A two-helix minibinder on a TIGR01244 family protein

The surface the binder covered was mostly loops and short stretches of helix, with an exposed tyrosine, some hydrophobic side chains, and both acidic and basic patches. It belonged to a TIGR01244 family protein from Rhodobium, possibly one domain of it. Every structure and effect you will meet came from a computed prediction, not a measurement.

Here is the target: MTTFTQLTPQISISPALSETDIARAAAMGFRTILSNRPDDEPGVAFSSEAARHTAGVFGMAFHHVPVAGYEITEPDAIDAVADVLSGATGPVLMYCKSGMRSAYLWALGTVGELGLAETLQIMDRAGIDASIVEDELIERAAMAPAMADAAAYAAAV

And here is the starting binder: GLTLEEIQEIMKILRKIYVGLKPIMKELKRKGASHAAQKAAKDASPAVMDALDDLHIQEQAKLAAM

Backbone model:
Amino acid sequence: MTTFTQLTPQISISPALSETDIARAAAMGFRTILSNRPDDEPGVAFSSEAARHTAGVFGMAFHHVPVAGYEITEPDAIDAVADVLSGATGPVLMYCKSGMRSAYLWALGTVGELGLAETLQIMDRAGIDASIVEDELIERAAMAPAMADAAAYAAAV
Amino acid sequence: GLTLEEIQEIMKILRKIYVGLKPIMKELKRKGASHAAQKAAKDASPAVMDALDDLHIQEQAKLAAM
Repeated sequence: MTTFTQLTPQISISPALSETDIARAAAMGFRTILSNRPDDEPGVAFSSEAARHTAGVFGMAFHHVPVAGYEITEPDAIDAVADVLSGATGPVLMYCKSGMRSAYLWALGTVGELGLAETLQIMDRAGIDASIVEDELIERAAMAPAMADAAAYAAAV
Repeated sequence: GLTLEEIQEIMKILRKIYVGLKPIMKELKRKGASHAAQKAAKDASPAVMDALDDLHIQEQAKLAAM
């Protein structure tokens, strides 16, 4: 049984989901499934289209923003994930192979709003080492979307 | 199999490799290195991430068993 790891009250991450995992996510109150796993990645047994169909059976929204390991810091990928998260009206379950890429994408898309220190604390509590994306997190924290958000740029840990 | 400590040490090494590949990829593209060299470097990052994925799953399983 796959473990869902909560990052915030609204966002959780997971290793790759099965049909029964999606049914369980629905029962737990998740409203959106977001897959970050490319279908052509080795070892994929449960395709994004099968996951989309299953989510639809349980009345959940499904989004597929596939991100290969090289692409996790690409602005287009980060922004696509952030757009899905900002548009969601209830709890979101993100997944890839292990959940790590989903966590990195969440962090990179959210750090401008949450600030660097809080984002790093959440990643640490979730057991996700931020070193892979640390430079990008610092950079994106400095890019806050409004001038008032510059004051939310807390000192890095 | 691997112990929790061994898994964590290997993951630390792989994260350093992954971070180091970023500037290498940029430099190979900038200098117009051969297709083979660019492909080898491009393929290395996903391979390192796939290994990190597998080890993270193993790490989480061992932590849950504690």

Each round made replacements in the binder and compared the result with the baseline, the best design up to then.

We began with V to I at position 19 and D to A at position 53. V19 had rested on the target's I132, while D53 hydrogen-bonded to its S98 and formed a salt bridge with its R101. With these applied, contact was predicted to weaken greatly. No reliable pose emerged. Alanine can make neither polar bond, a plausible cause, though I19 may have contributed.

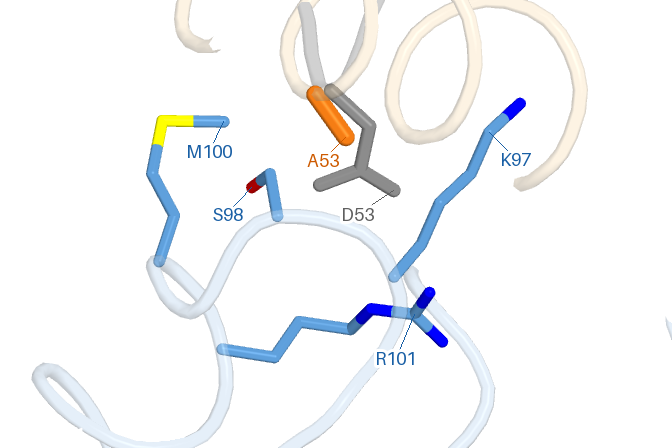
D to A at position 53, overlaid on the earlier pose near target S98 and R101, with the old side chain gray, the new orange and target residues blue. Throughout, dashed lines are the polar contacts of just the one model drawn; the text goes by what most predictions agree on, which may be fewer bonds.

Round two tried R to E at position 15 and Y to D at position 18. R15 had paired with target D129; Y18 had touched target I72 and I132 and hydrogen-bonded to the G69 backbone. Modelled binding dropped steeply, and the binder could not be placed confidently. Acids probably suited neither an acidic neighbor nor a hydrophobic patch.

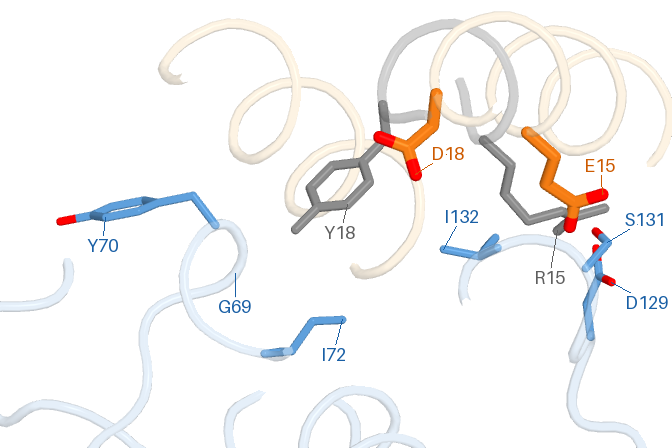
R to E at position 15 and Y to D at position 18, with target G69, I72 and D129.

Next came D to N at position 53 and I to M at position 57, both previously against target K97 and S98. This form was predicted to perform worse than the baseline. The pose shifted: N53 met target M100, Y104 and D129, and M57 grazed G127. Losing the charge that held R101 may have let the binder slide.

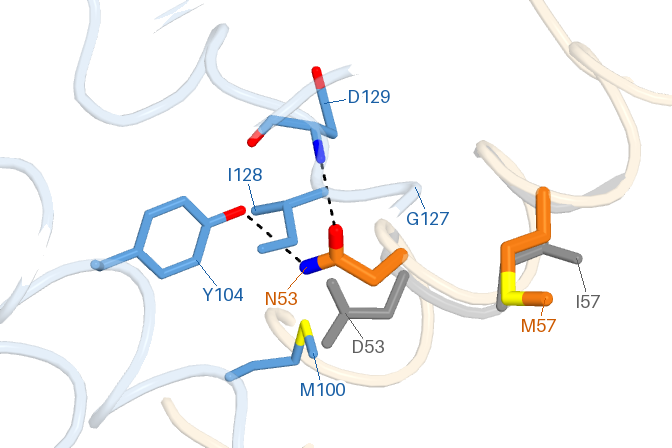
D to N at position 53 and I to M at position 57, with the old binder overlaid on the new pose, near target M100, Y104 and G127.

Round four made M to I at position 25, which had no steady partner, and L to R at position 52, which brushed target M100 and I132. Contact was expected to weaken severely, with no dependable pose. Such faint contacts explain little, though a charge beside hydrophobic residues may have been costly.

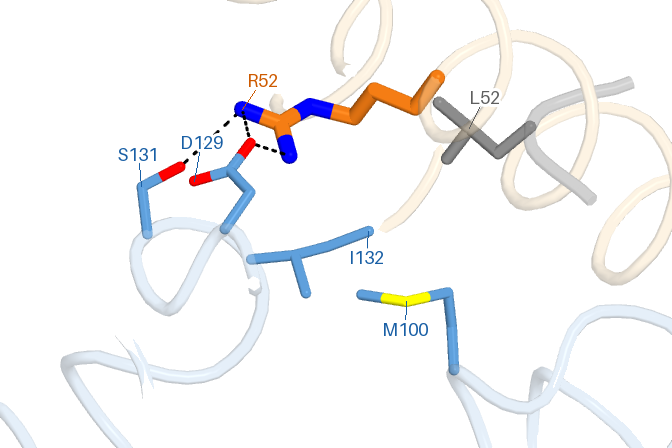
L to R at position 52, near target M100 and I132.

Round five tried R to L at position 15, target D129's partner, with L to M at position 52, beside target M100. Binding fell sharply, per the model. M52 stayed marginal, and L15 still touched D129 and I132, but the salt bridge was gone, as was binder K22's hydrogen bond to the I132 backbone. I suspect the missing positive charge.

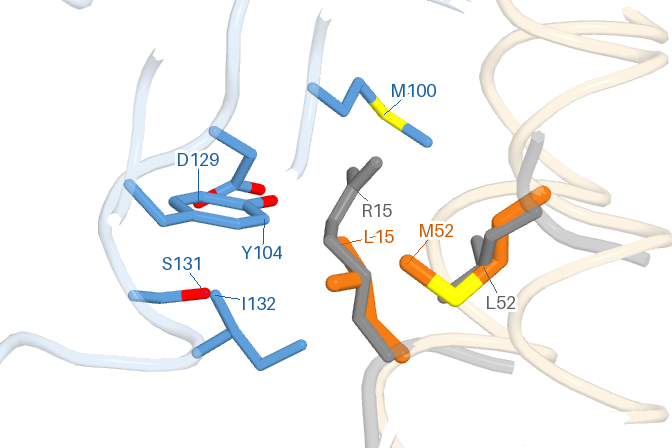
R to L at position 15 and L to M at position 52, with target M100, D129 and I132.

Then came D to E at position 50, which had paired with target K97, and L to Q at the lightly engaged position 52. This form performed far below the baseline in prediction and found no trustworthy pose. Since position 50 kept its charge, perhaps the leucine supported the binder's own fold; the contacts cannot say.

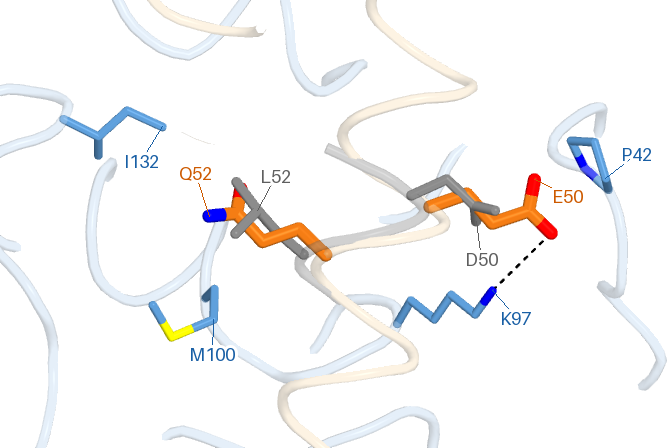
D to E at position 50 and L to Q at position 52, with target K97, M100 and I132.

Round seven made P to E at position 23 and M to R at position 25, neither of which had steadily touched the target. Contact was predicted to strengthen, and this became the baseline. R25 lay against target Y70, and binder K26 gained a salt bridge to target E136, although E23 sat near the like-charged target D135. Arginine stacks well on aromatic rings, and removing proline can steady a helix, so either might have helped.

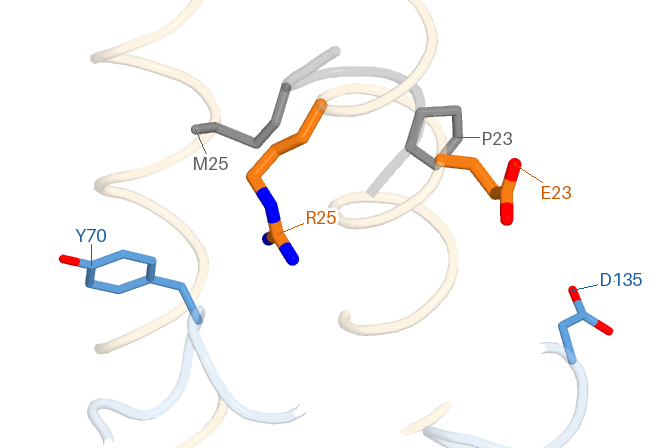
M to R at position 25 and P to E at position 23, with target Y70 and D135.

Round eight tried S to F at position 45, against target Y70, and H to K at position 56, against target S98 and M100. Modelled binding held steady, and the baseline stayed. Both kept their partners, and K56 hydrogen-bonded to the target's G127 backbone, but losing the K26 salt bridge may have offset that.

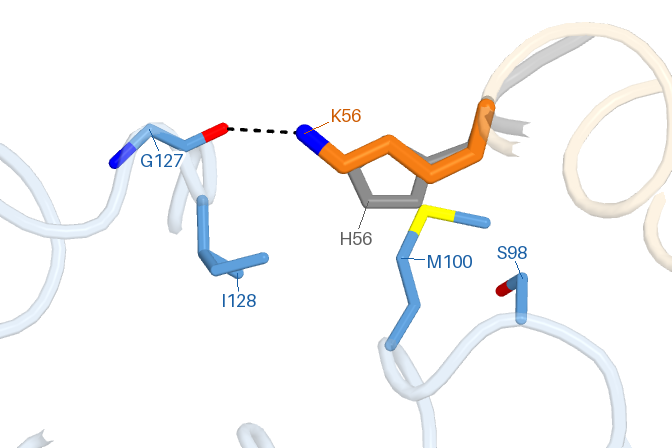
H to K at position 56, with target S98, M100 and G127.

Next were K to I at position 42, also on target Y70, and H to Y at position 56, by target S98 and M100. The predicted performance matched the baseline. The same contacts remained, suggesting tolerant positions.

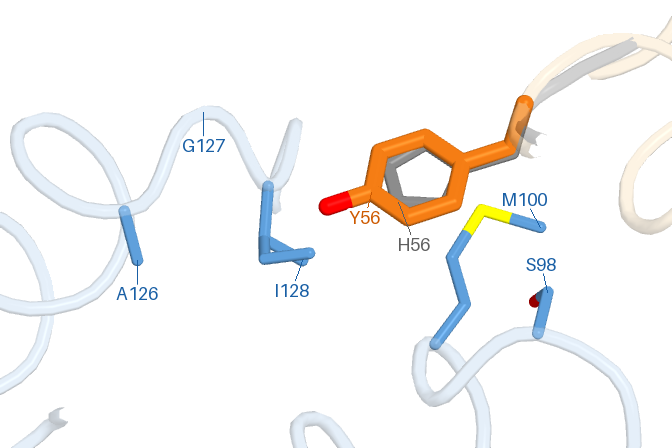
H to Y at position 56, with target S98 and M100.

Round ten made S to I at position 45, on target Y70, and D to R at position 53, target R101's partner. Contact was expected to weaken drastically, and no credible pose appeared. Arginine would face the positive K97 and R101 of the target, making repulsion a likely reason.

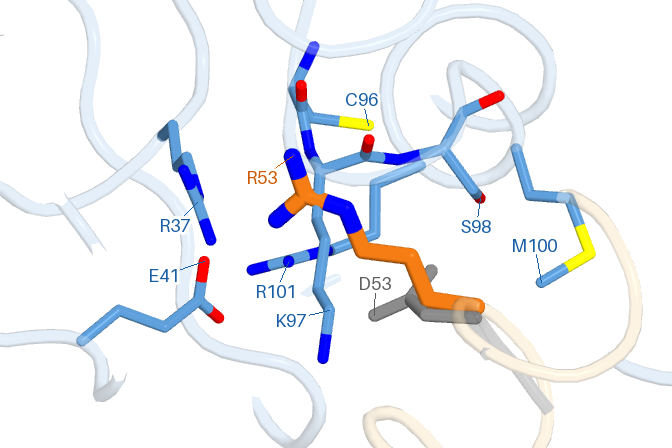
D to R at position 53, overlaid on the earlier pose, with target K97 and R101.

Round eleven tried Y to I at position 18, which had touched target G69 and I132, with S to F at position 45, on target Y70. Computed binding dropped. I18 kept only I132, and binder K26 lost its salt bridge. F45 had been tolerated earlier, which pointed toward the missing ring at 18.

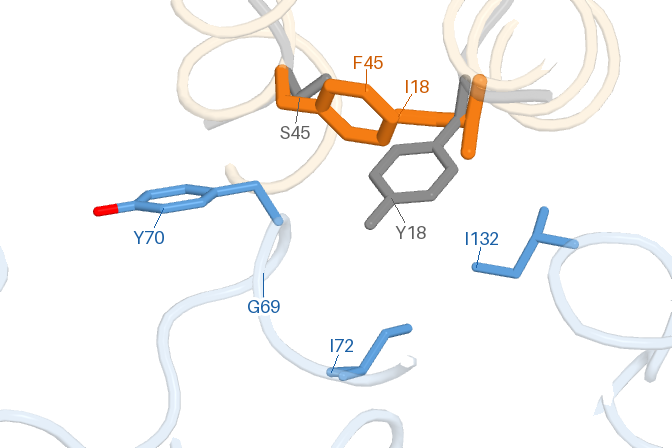
Y to I at position 18 and S to F at position 45, with target G69, Y70 and I132.

Then came P to N at position 46, which had leaned on target Y70, and D to E at position 53, bonded to target S98 and R101. This form was predicted to perform far better, and it became the baseline. N46 hydrogen-bonded to the target backbone at G69 and Y70, which proline, lacking a donor, cannot do. The longer E53 kept its bonds, reached the S98 backbone and nestled against M100 and R101. Either could explain the gain.

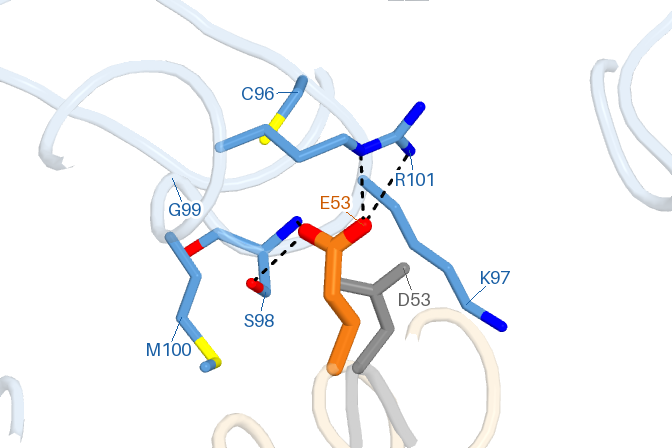
D to E at position 53, with target S98, M100 and R101.

Round thirteen made H to F at position 56, on target M100, and I to R at position 57, on target K97 and S98. Contact was predicted to persist essentially unchanged. F56 added target I128 while R57 gave up K97, perhaps an even trade.

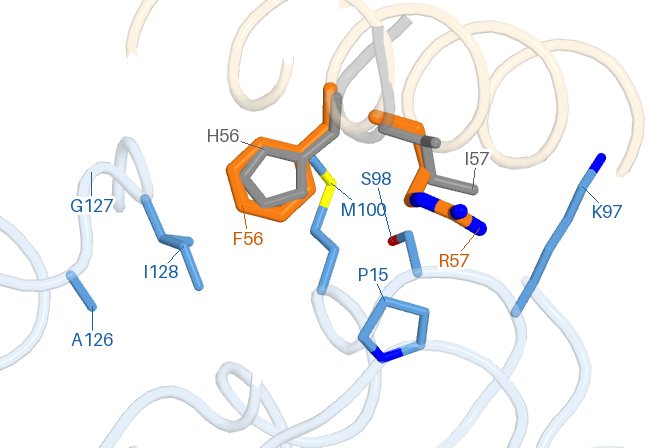
H to F at position 56 and I to R at position 57, with target S98, M100 and I128.

Round fourteen tried K to I at position 42, on target Y70, and E to D at position 53, among target S98, M100 and R101. Binding held level, per the model. I42 stayed on Y70; D53 lost the extra reach but kept the salt bridge. So charge seemed to matter more than length, and N46 probably supplied much of the earlier gain.

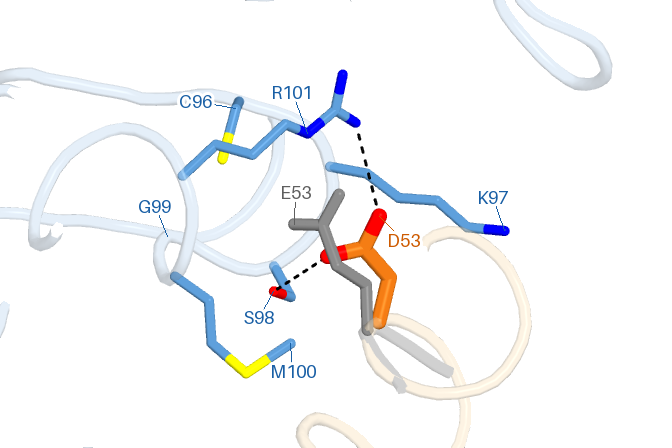
E to D at position 53, with target S98, M100 and R101.

Next, K to I at position 42, on target Y70, came with D to T at position 54, by then only skimming target K97. This form was modelled on a par with the baseline. I42 kept Y70 and T54 hydrogen-bonded to K97, so that acid looked dispensable.

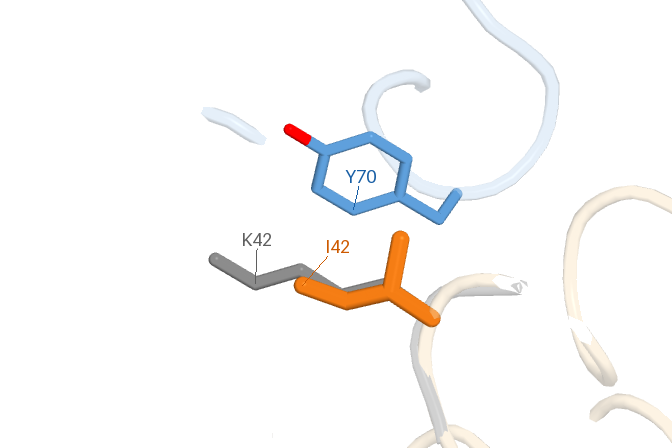
K to I at position 42, with target Y70.

Round sixteen made Y to F at position 18 and R to F at position 25, which had hydrogen-bonded to the target backbone at G69 and Y70, respectively. Contact was expected to remain about the same. Both bonds vanished, but F18 covered target G69, I72 and I132, and F25 lay on Y70. Packing apparently sufficed.

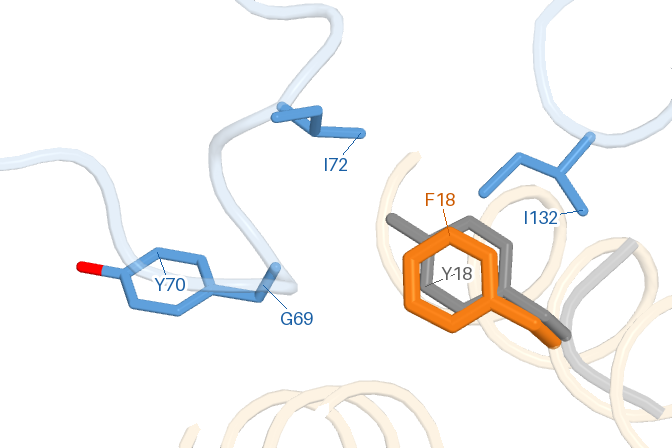
Y to F at position 18, with target G69, I72 and I132.

Round seventeen tried Y to F at position 18, bonded to target G69, with N to S at position 46, bonded to target G69 and Y70. Predicted binding held steady. F18 packed as before, and S46 retained the Y70 backbone bond, which may have been enough.

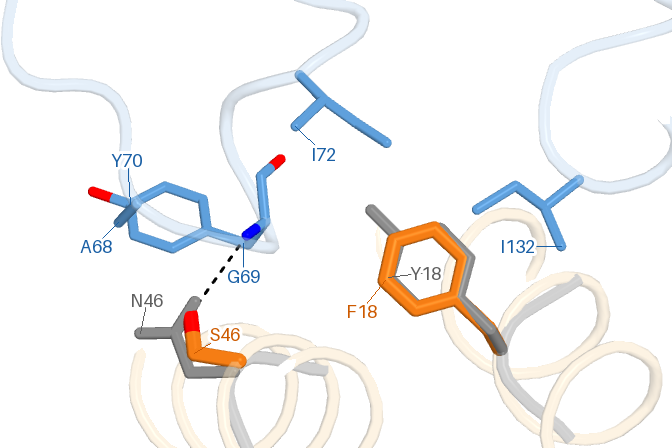
Y to F at position 18 and N to S at position 46, with target G69 and Y70.

The best design therefore came from round twelve, carrying E23, R25, N46 and E53, with a confidently modelled interface and predicted binding far above the start: GLTLEEIQEIMKILRKIYVGLKEIRKELKRKGASHAAQKAAKDASNAVMDALEDLHIQEQAKLAAM

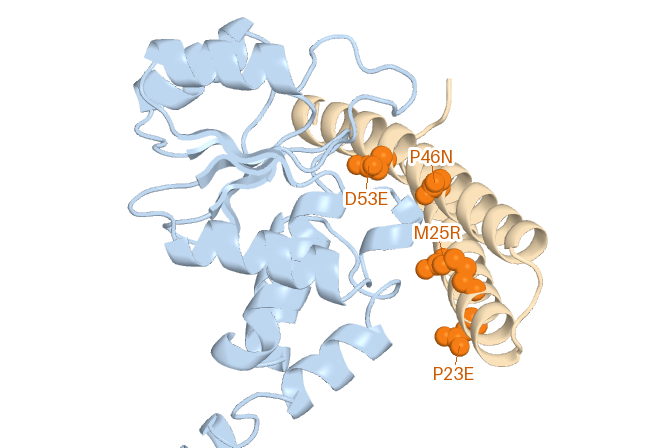
The final complex, with the target pale blue, the binder pale orange and side chains differing from the start as orange spheres.

So what did this target want? Remembering that replacements came in pairs, the predictions favored an acid at binder position 53 for target S98 and R101, arginine at 15 for target D129, and an aromatic ring at 18 over target I72 and I132. Around target Y70, they favored a small hydrogen-bond donor at 46 and arginine or phenylalanine at 25. Binder lysines 22 and 26 paired with target E136, but were never varied. Positions 42, 54 and 56 were forgiving. The predictions argued against a neutral or positive residue at 53, giving up the positive charge at 15 or the ring at 18, and disturbing L52, whose every replacement accompanied a large computed loss.